Client: A tryptophan sits in a helix at this site, with both charged and oily neighbours. The target is a zinc finger CGNR domain-containing protein from Actinomycetes, and the binder is a nanobody, numbered sequentially along its chain.

Target: MTTPIEVMPVAELVDLVNRWGTLPSELDGRRPAAGDHPLRALADELHPVFAASDDGTRATLVTGLLKAAGVRPALADRGGALHDSWTVEDPDQSARASAALTLRHHLAEHPGRIGVCADQQCADVYVDASPAGRRRFCCITCQNRSRAAAFRRRKQMG

Starting nanobody: EVQLVESGGGLVQPGGSLRLSCAASGRSFSTLVMAWYRQAPGKGRELVAGIVYSIFKDYADSVKGRFTISRDNAKNTLYLQMNSLRPEDTAVYYCAALDLDNFGGDFEDLINADYWGQGTLVTVSS

Co-folded model of the target and the binder:
């Protein structure tokens, strides 16, 4: 028996990774992630996709997640209209499948528009919606901290 | 502060369907973990279904395959679609909500949720 899966808003996926991921939560000083919490496990599988240095690596990682979840294309008939659908046989794979499809859709439409915060004290992920596509920080606080540290290093060398 | 108001309950024959709604007000709906609980006469409240974000869902074994939980963040509304209803589904159904920051990952813990609705009665009888 197959289970239809839904694509989620990418903003929800970012929140999941940052709130539950081991590295983002620990570096931000937030409450430690629960031991075997299933959202933490998923968040940690997704973080490397954001952290990859190029879209080719991201494509490989996302494809691997789709394969591991057993995602299959399908057609669905809703009221006489056919539309694209995605399914899994194992319902325990639905969350992984949905997350991987969300990233697949986003990267196909917005190549290069994800990343991990460049601040050395942060591991939050982000989506780059900026006009120039040059975002490197998850927030202004991290940007300011990173710029202040870089200024101090240049002063010490000079 | 969050206020939750359930609706959609009523009398239905076995095998029938109902759709429950829970309207939320008072704060951003997208920051809530939500669940449906039910309480049959003389019994404690039990988890029926829970949802976090738009797609991470879990169900009690007794309703799996028959009930579907969903949410519409634009309308600040939680839903429970109940199909193939049975007499043992007769209960008062409650909407519960907990701040996402306080979610430990187990929907059973929403028995201690911060916010509850007043309940809506579902009666399944021939």
């Amino acid at each position: 028996m197959t289970t239809p899966i839904e694509v989620m808003p990418v903003a929800e996926l970012v929140d999941l990774v940052n709130r539950w991921g081991t590295l983002p939560s620990e570096l931000d000083g937030r409450r430690p992630a629960a031991g075997d919490h299933p959202l933490r496990a998923l968040a940690d599988e997704l973080h490397p996709v954001f952290a990859a240095s190029d879209d080719g690596t991201r494509a490989t990682l996302v494809t691997g997640l789709l394969k591991a979840a057993g995602v299959r294309p399908a057609l669905a008939d809703r009221g006489g209209a056919l539309h694209d659908s995605w399914t899994v046989e194992d319902p325990d794979q639905s969350a992984r499948a949905s997350a991987a499809l969300t990233l697949r859709h986003h990267l196909a439409e917005h190549p290069g528009r994800i990343g991990v915060c460049a601040d050395q004290q942060c591991a939050d992920v982000y989506v780059d919606a900026s006009p120039a596509g040059r975002r490197r920080f998850c927030c202004i606080t991290c940007q300011n901290r990173s710029r202040a540290a870089a200024f101090r290093r240049r002063k010490q060398m000079g | 502060e969050v206020q939750l108001v359930e609706s959609g309950g009523g009398l239905v024959q076995p095998g029938g369907s109902l759709r429950l709604s829970c309207a939320a007000s008072g704060r951003s709906f997208s920051t809530l973990v939500m669940a449906w609980y039910r309480q049959a006469p003389g019994k404690g409240r039990e988890l029926v279904a829970g949802i976090v974000y738009s797609i991470f869902k879990d169900y009690a074994d007794s309703v799996k395959g028959r009930f579907t939980i969903s949410r519409d963040n634009a309308k600040n509304t939680l839903y429970l679609q109940m199909n193939s209803l049975r007499p043992e589904d007769t209960a008062v159904y409650y909407c519960a909500a907990l701040d996402l920051d306080n979610f430990g990952g187990d929907f059973e813990d929403l028995i201690n949720a911060d916010y509850w609705g007043q309940g809506t009665l579902v009666t399944v009888s021939s």

How do they meet?

Consultant: Every structure and outcome here is computed rather than measured. In the nanobody's CDR2 loop, Tyr53 and Ser54 meet the helix carrying target Glu12 and Asp15, while Ile55 and Phe56 lie against target Met8. Its CDR3 loop reaches target Arg19, His37 and that tryptophan, Trp20. Each trial is compared with the reference, the best design so far.

Client: What does I55Y do?

Consultant: It ranks about the same, so the reference stands. The tyrosine keeps isoleucine's contacts with target Glu6 and Met8 and adds Ser98. Losses elsewhere may offset that: binder Phe56 trades target Leu16 and Leu42 for Pro38.

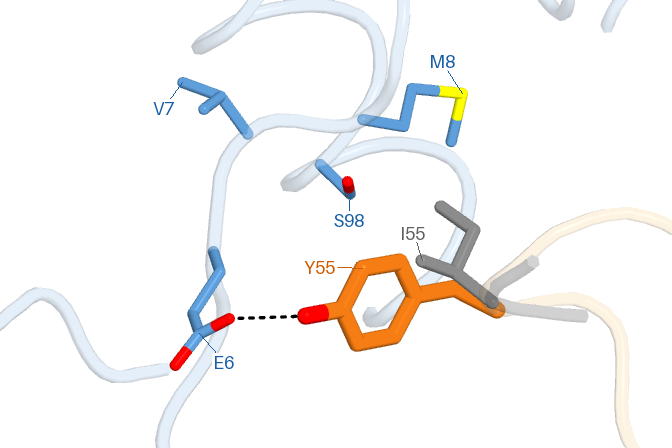
I55Y beside target Glu6, Met8 and Ser98, with the old side chain gray, the new one orange and target residues blue. Throughout, dashed lines are the polar contacts of just the one model drawn; the text follows the consensus of the predictions, so the two can differ.

Client: And F56Y with F103E?

Consultant: The pair underperforms in silico. Binder Phe56 normally rests on a hydrophobic patch including target Met8, Leu16 and Leu39, and binder Phe103 on target Trp20. The variant has no reliable pose, and this trial cannot separate the swaps.

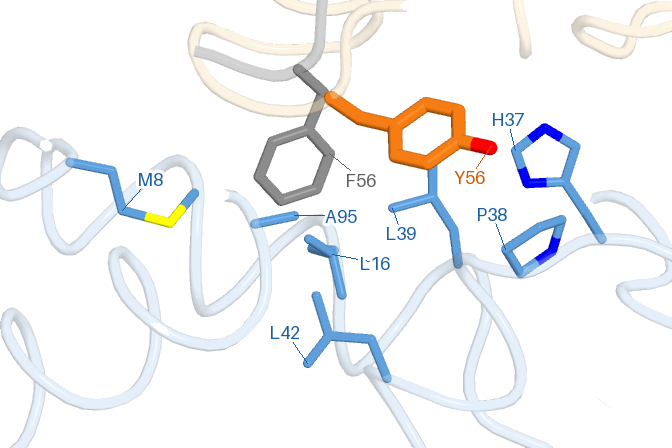
F56Y among target Met8, Leu16 and Leu39.

Client: What about Y53K?

Consultant: It ranks far worse. Tyrosine lies against target Glu12, Asp15 and Leu16 and hydrogen bonds to Asp15. Lysine might seem suited to those acids, but no convincing complex emerges, suggesting charge cannot replace the ring and hydroxyl.

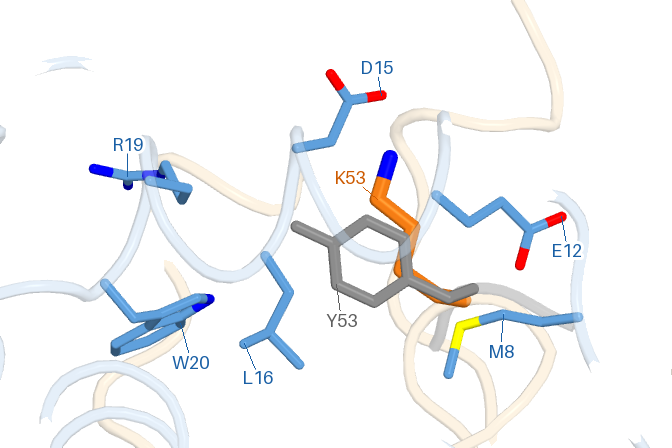
Y53K near target Glu12, Asp15 and Leu16.

Client: And F56Y alone?

Consultant: It outperforms the start in silico and becomes the reference. The more polar ring leaves most of the hydrophobic patch to lie against target His37, Pro38 and Leu39. Binder framework residue Arg71 also gains a salt bridge to target Glu12. This implicates F103E in the earlier pair, plausibly because glutamate covers a tryptophan poorly.

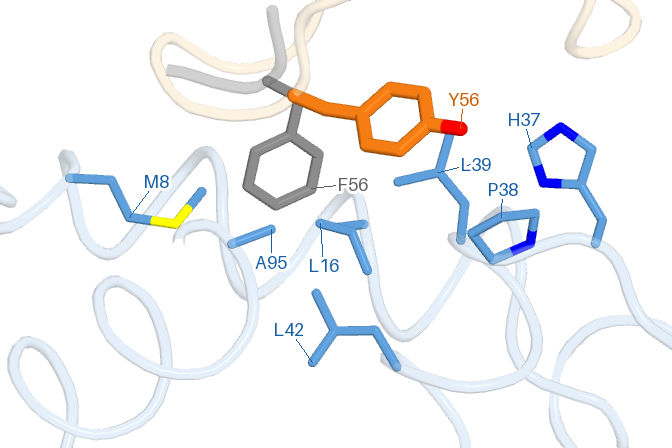
F56Y beside target His37, Pro38 and Leu39.

Client: How does S54G fare?

Consultant: It ranks level with the reference, so serine stays. Glycine gives up the hydrogen bond to target Glu12, but binder Ser30, in CDR1, gains contact with that glutamate, perhaps compensating.

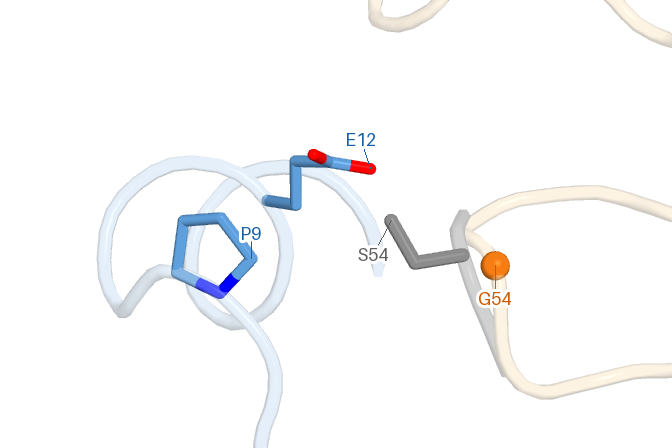
S54G near target Pro9 and Glu12.

Client: What about S54T with G105P?

Consultant: The ranking hardly moves, and neither is kept. Threonine preserves hydrogen bonding to target Glu12. In CDR3, proline retains glycine's backbone hydrogen bond to target His37 and also leans against it, but binder Arg71 loses its salt bridge.

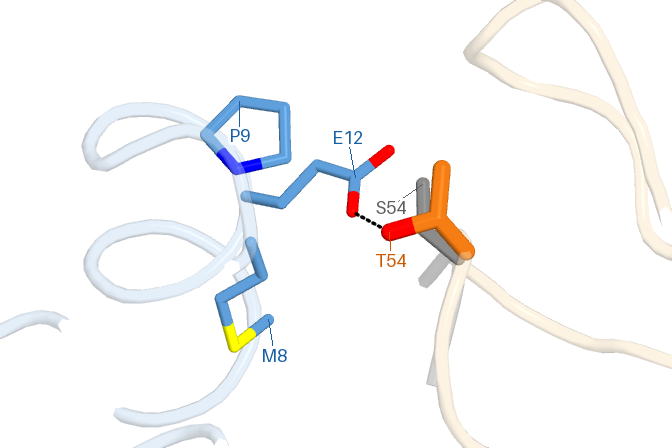
S54T near target Met8, Pro9 and Glu12.

Client: And Y53F?

Consultant: It underperforms heavily in silico. In the reference, this tyrosine touches target Glu12, Asp15, Leu16, Trp20 and Leu39, and hydrogen bonds to Asp15 and Arg19. Phenylalanine lacks only the hydroxyl, yet the binder cannot be placed confidently, so those bonds probably anchor it.

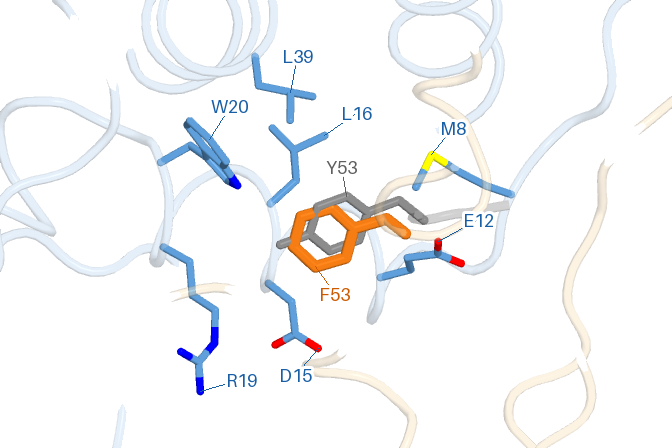
Y53F among target Asp15, Leu16, Arg19 and Trp20.

Client: What does S54T do by itself?

Consultant: It roughly ties, leaving the reference unchanged. Like serine, threonine offers a hydroxyl and hydrogen bonds to target Glu12. It adds a backbone bond there, while binder Arg71's salt bridge disappears, perhaps an even exchange.

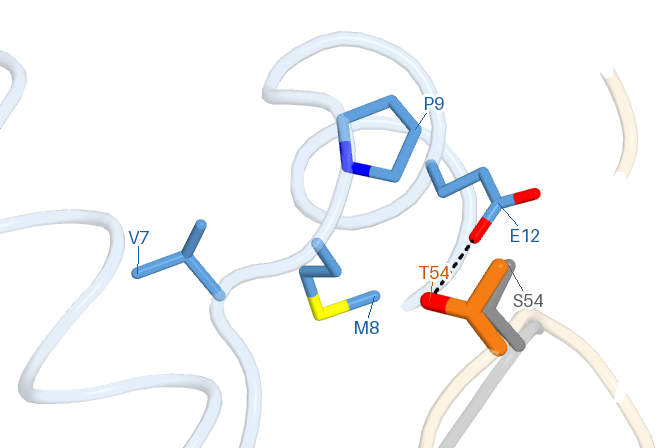
S54T beside target Pro9 and Glu12.

Client: How about L100D with G105A, both in CDR3?

Consultant: Together they rank far worse. Leucine rests against target Arg19, whereas aspartate only grazes it, and binder Asp101 loses its salt bridge to that arginine. Alanine drops the backbone bond to target His37. CDR3 appears loosened in both places, so neither swap can be singled out.

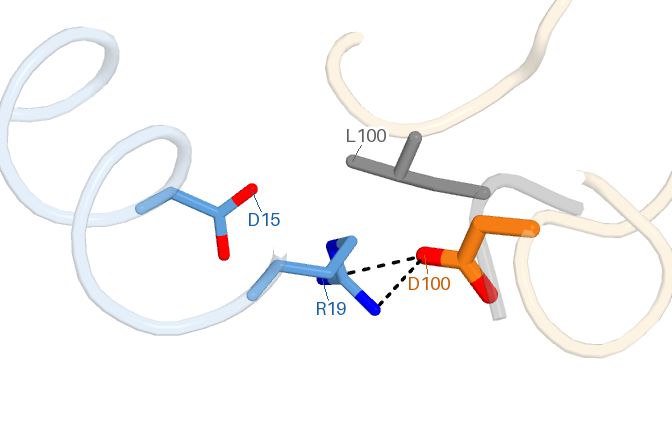
L100D near target Asp15 and Arg19.

Client: And Y53M with L100I?

Consultant: This trial underperforms by a wide margin in silico, with no dependable pose. Isoleucine preserves the hydrophobic character beside target Arg19, while methionine cannot reproduce tyrosine's hydrogen bonds. Earlier trials make Y53M the likelier cause, though it is not isolated here.

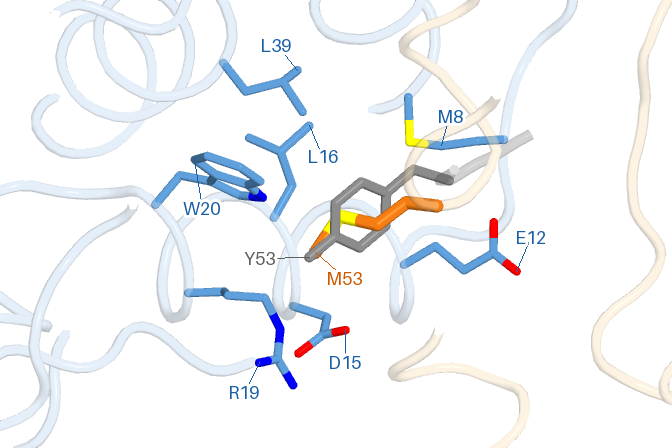
Y53M among target Asp15, Leu16 and Arg19.

Client: What happens with S54W?

Consultant: The design ranks worse. Tryptophan settles against target Met8 and Pro9 but forfeits serine's hydrogen bond to Glu12. Glycine loses that bond without penalty, so bulk is the more plausible problem.

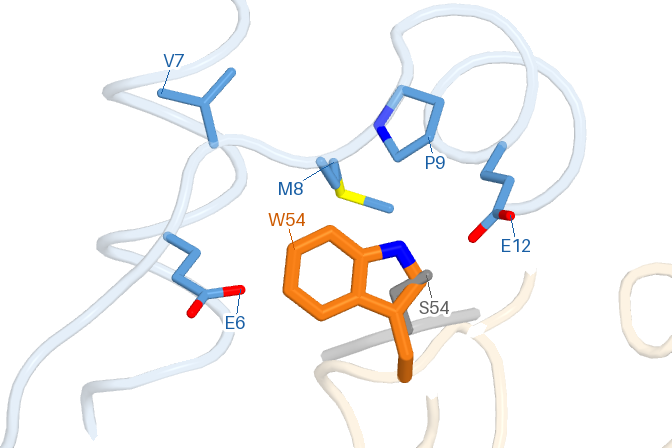
S54W beside target Met8, Pro9 and Glu12.

Client: And Y56N?

Consultant: It ranks far worse, and the binder's placement becomes uncertain. Asparagine is polar but small, and presumably cannot span target His37, Pro38 and Leu39 as the tyrosine ring does.

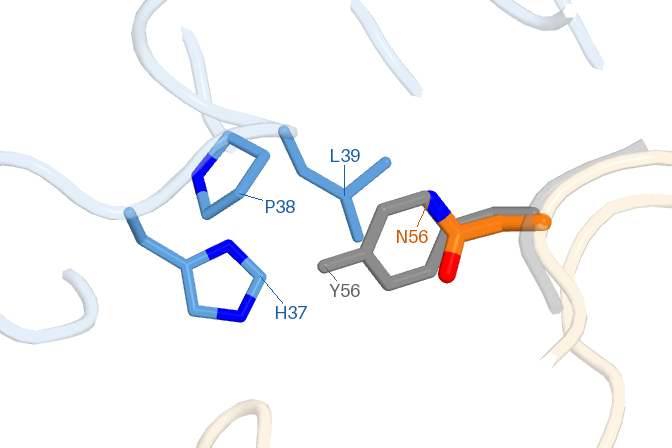
Y56N near target His37, Pro38 and Leu39.

Client: What about L100D alone?

Consultant: It underperforms in silico. Aspartate replaces leucine's packing against target Arg19 with a salt bridge, but sits close to target Asp15, where like charges probably repel. Binder Arg71's bridge goes too. The steeper fall alongside G105A suggests alanine adds its own cost.

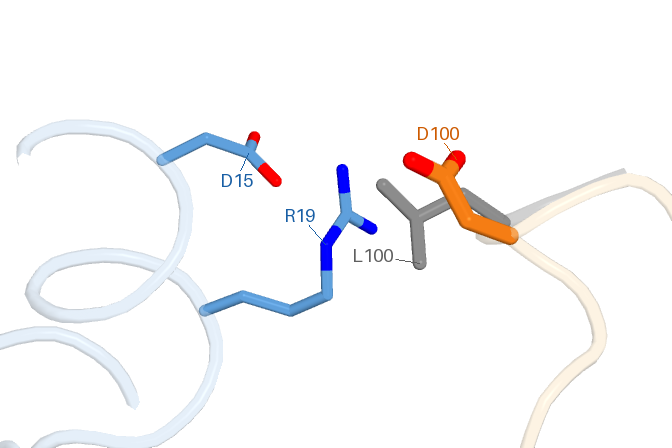
L100D beside target Asp15 and Arg19.

Client: How does G104Y do?

Consultant: It makes little difference and is not kept. This CDR3 glycine only brushes target Trp20, and tyrosine merely skims Trp20 and Ala34, so the ring seems to find little to hold.

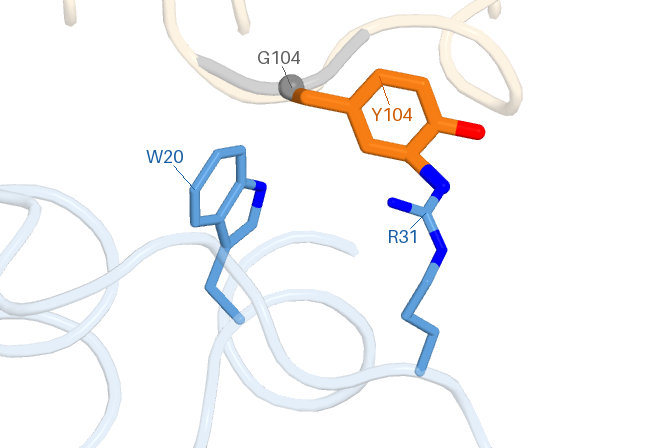
G104Y near target Trp20 and Arg31.

Client: And Y53K, now that the binder carries Tyr56?

Consultant: Again it ranks far worse. No trustworthy pose replaces tyrosine's packing and its bonds to target Asp15 and Arg19, so lysine seems unsuitable in either background.

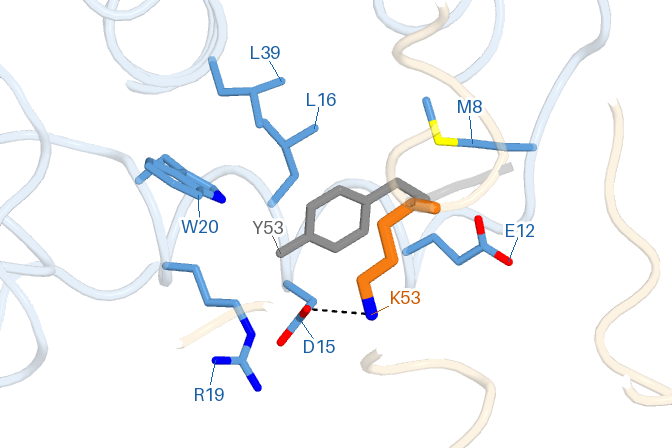
Y53K among target Asp15, Arg19 and Trp20.

Client: What about F29I with L100I?

Consultant: The pair outperforms the reference in silico, and both swaps carry forward. Binder position 29, in CDR1, has no lasting target contact before or after, and Ile100 lies against target Arg19 as leucine does. The contacts do not explain the gain, and neither swap can take sole credit.

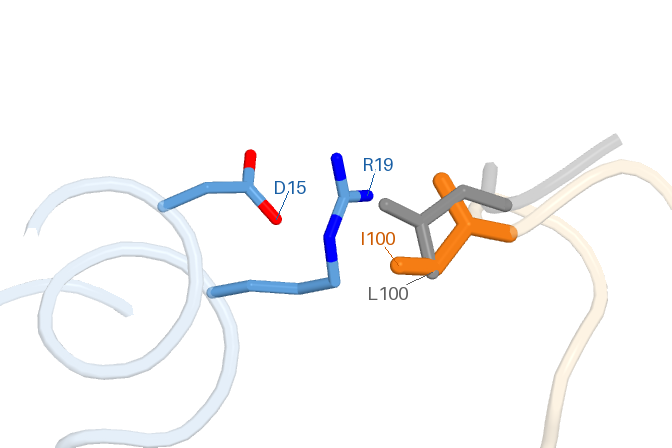
L100I beside target Asp15 and Arg19.

Client: And S54W with G105S?

Consultant: That combination ranks far worse, with no credible pose. It alters residues that hydrogen bond to target Glu12 and His37, respectively. Tryptophan's bulk is already suspect, but the share due to G105S is unknown.

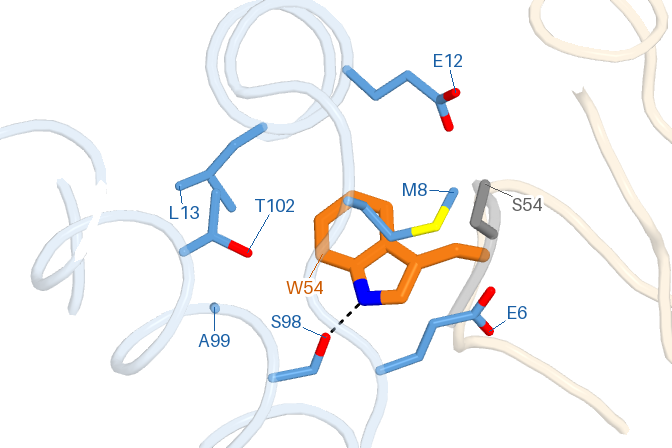
S54W near target Glu6, Met8 and Glu12.

Client: What does S54G do on this reference?

Consultant: Here it ranks better and is kept. Glycine surrenders serine's hydrogen bonds to target Glu12, and binder Ser30 again meets that glutamate. The same swap is neutral before F29I and L100I, so its value appears to depend on the surrounding loops, though the contacts do not show why.

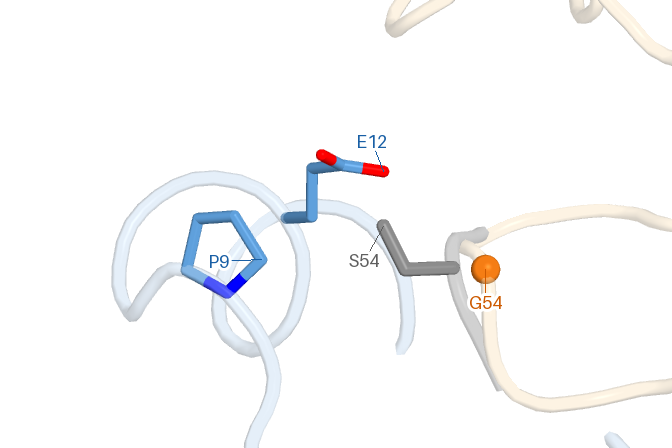
S54G beside target Pro9 and Glu12.

Client: Which design ranks best overall?

Consultant: The one carrying F29I, S54G, F56Y and L100I. It far outperforms the start in silico, and its predicted interface is moderately confident.

Its sequence: EVQLVESGGGLVQPGGSLRLSCAASGRSISTLVMAWYRQAPGKGRELVAGIVYGIYKDYADSVKGRFTISRDNAKNTLYLQMNSLRPEDTAVYYCAALDIDNFGGDFEDLINADYWGQGTLVTVSS

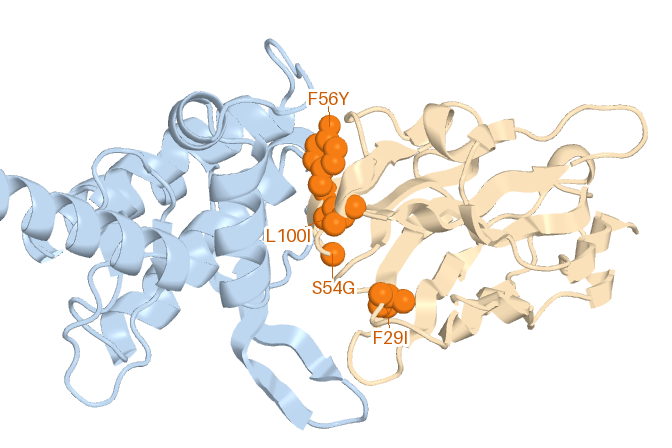
The whole final complex, with the target pale blue, the binder pale orange and side chains differing from the start as orange spheres.

Client: So what does this target want from a binder?

Consultant: The predictions favor two CDR2 tyrosines: Tyr53, combining a ring against the helix with a hydrogen bond to target Asp15, and Tyr56, covering target His37, Pro38 and Leu39. Between them, they favor a small residue at 54 and a packing side chain such as isoleucine at 55. Binder Ser30, Arg71 and Asn73 supply polar partners around target Glu12.

In CDR3, they favor a hydrophobic residue at 100, Asp101 paired with target Arg19, Phe103 against target Trp20, and a backbone at 105 that can bond to target His37, as glycine and proline do. They weigh against replacing Tyr53, removing the ring at 56, putting tryptophan at 54, and adding an acid at 100 or, probably, 103.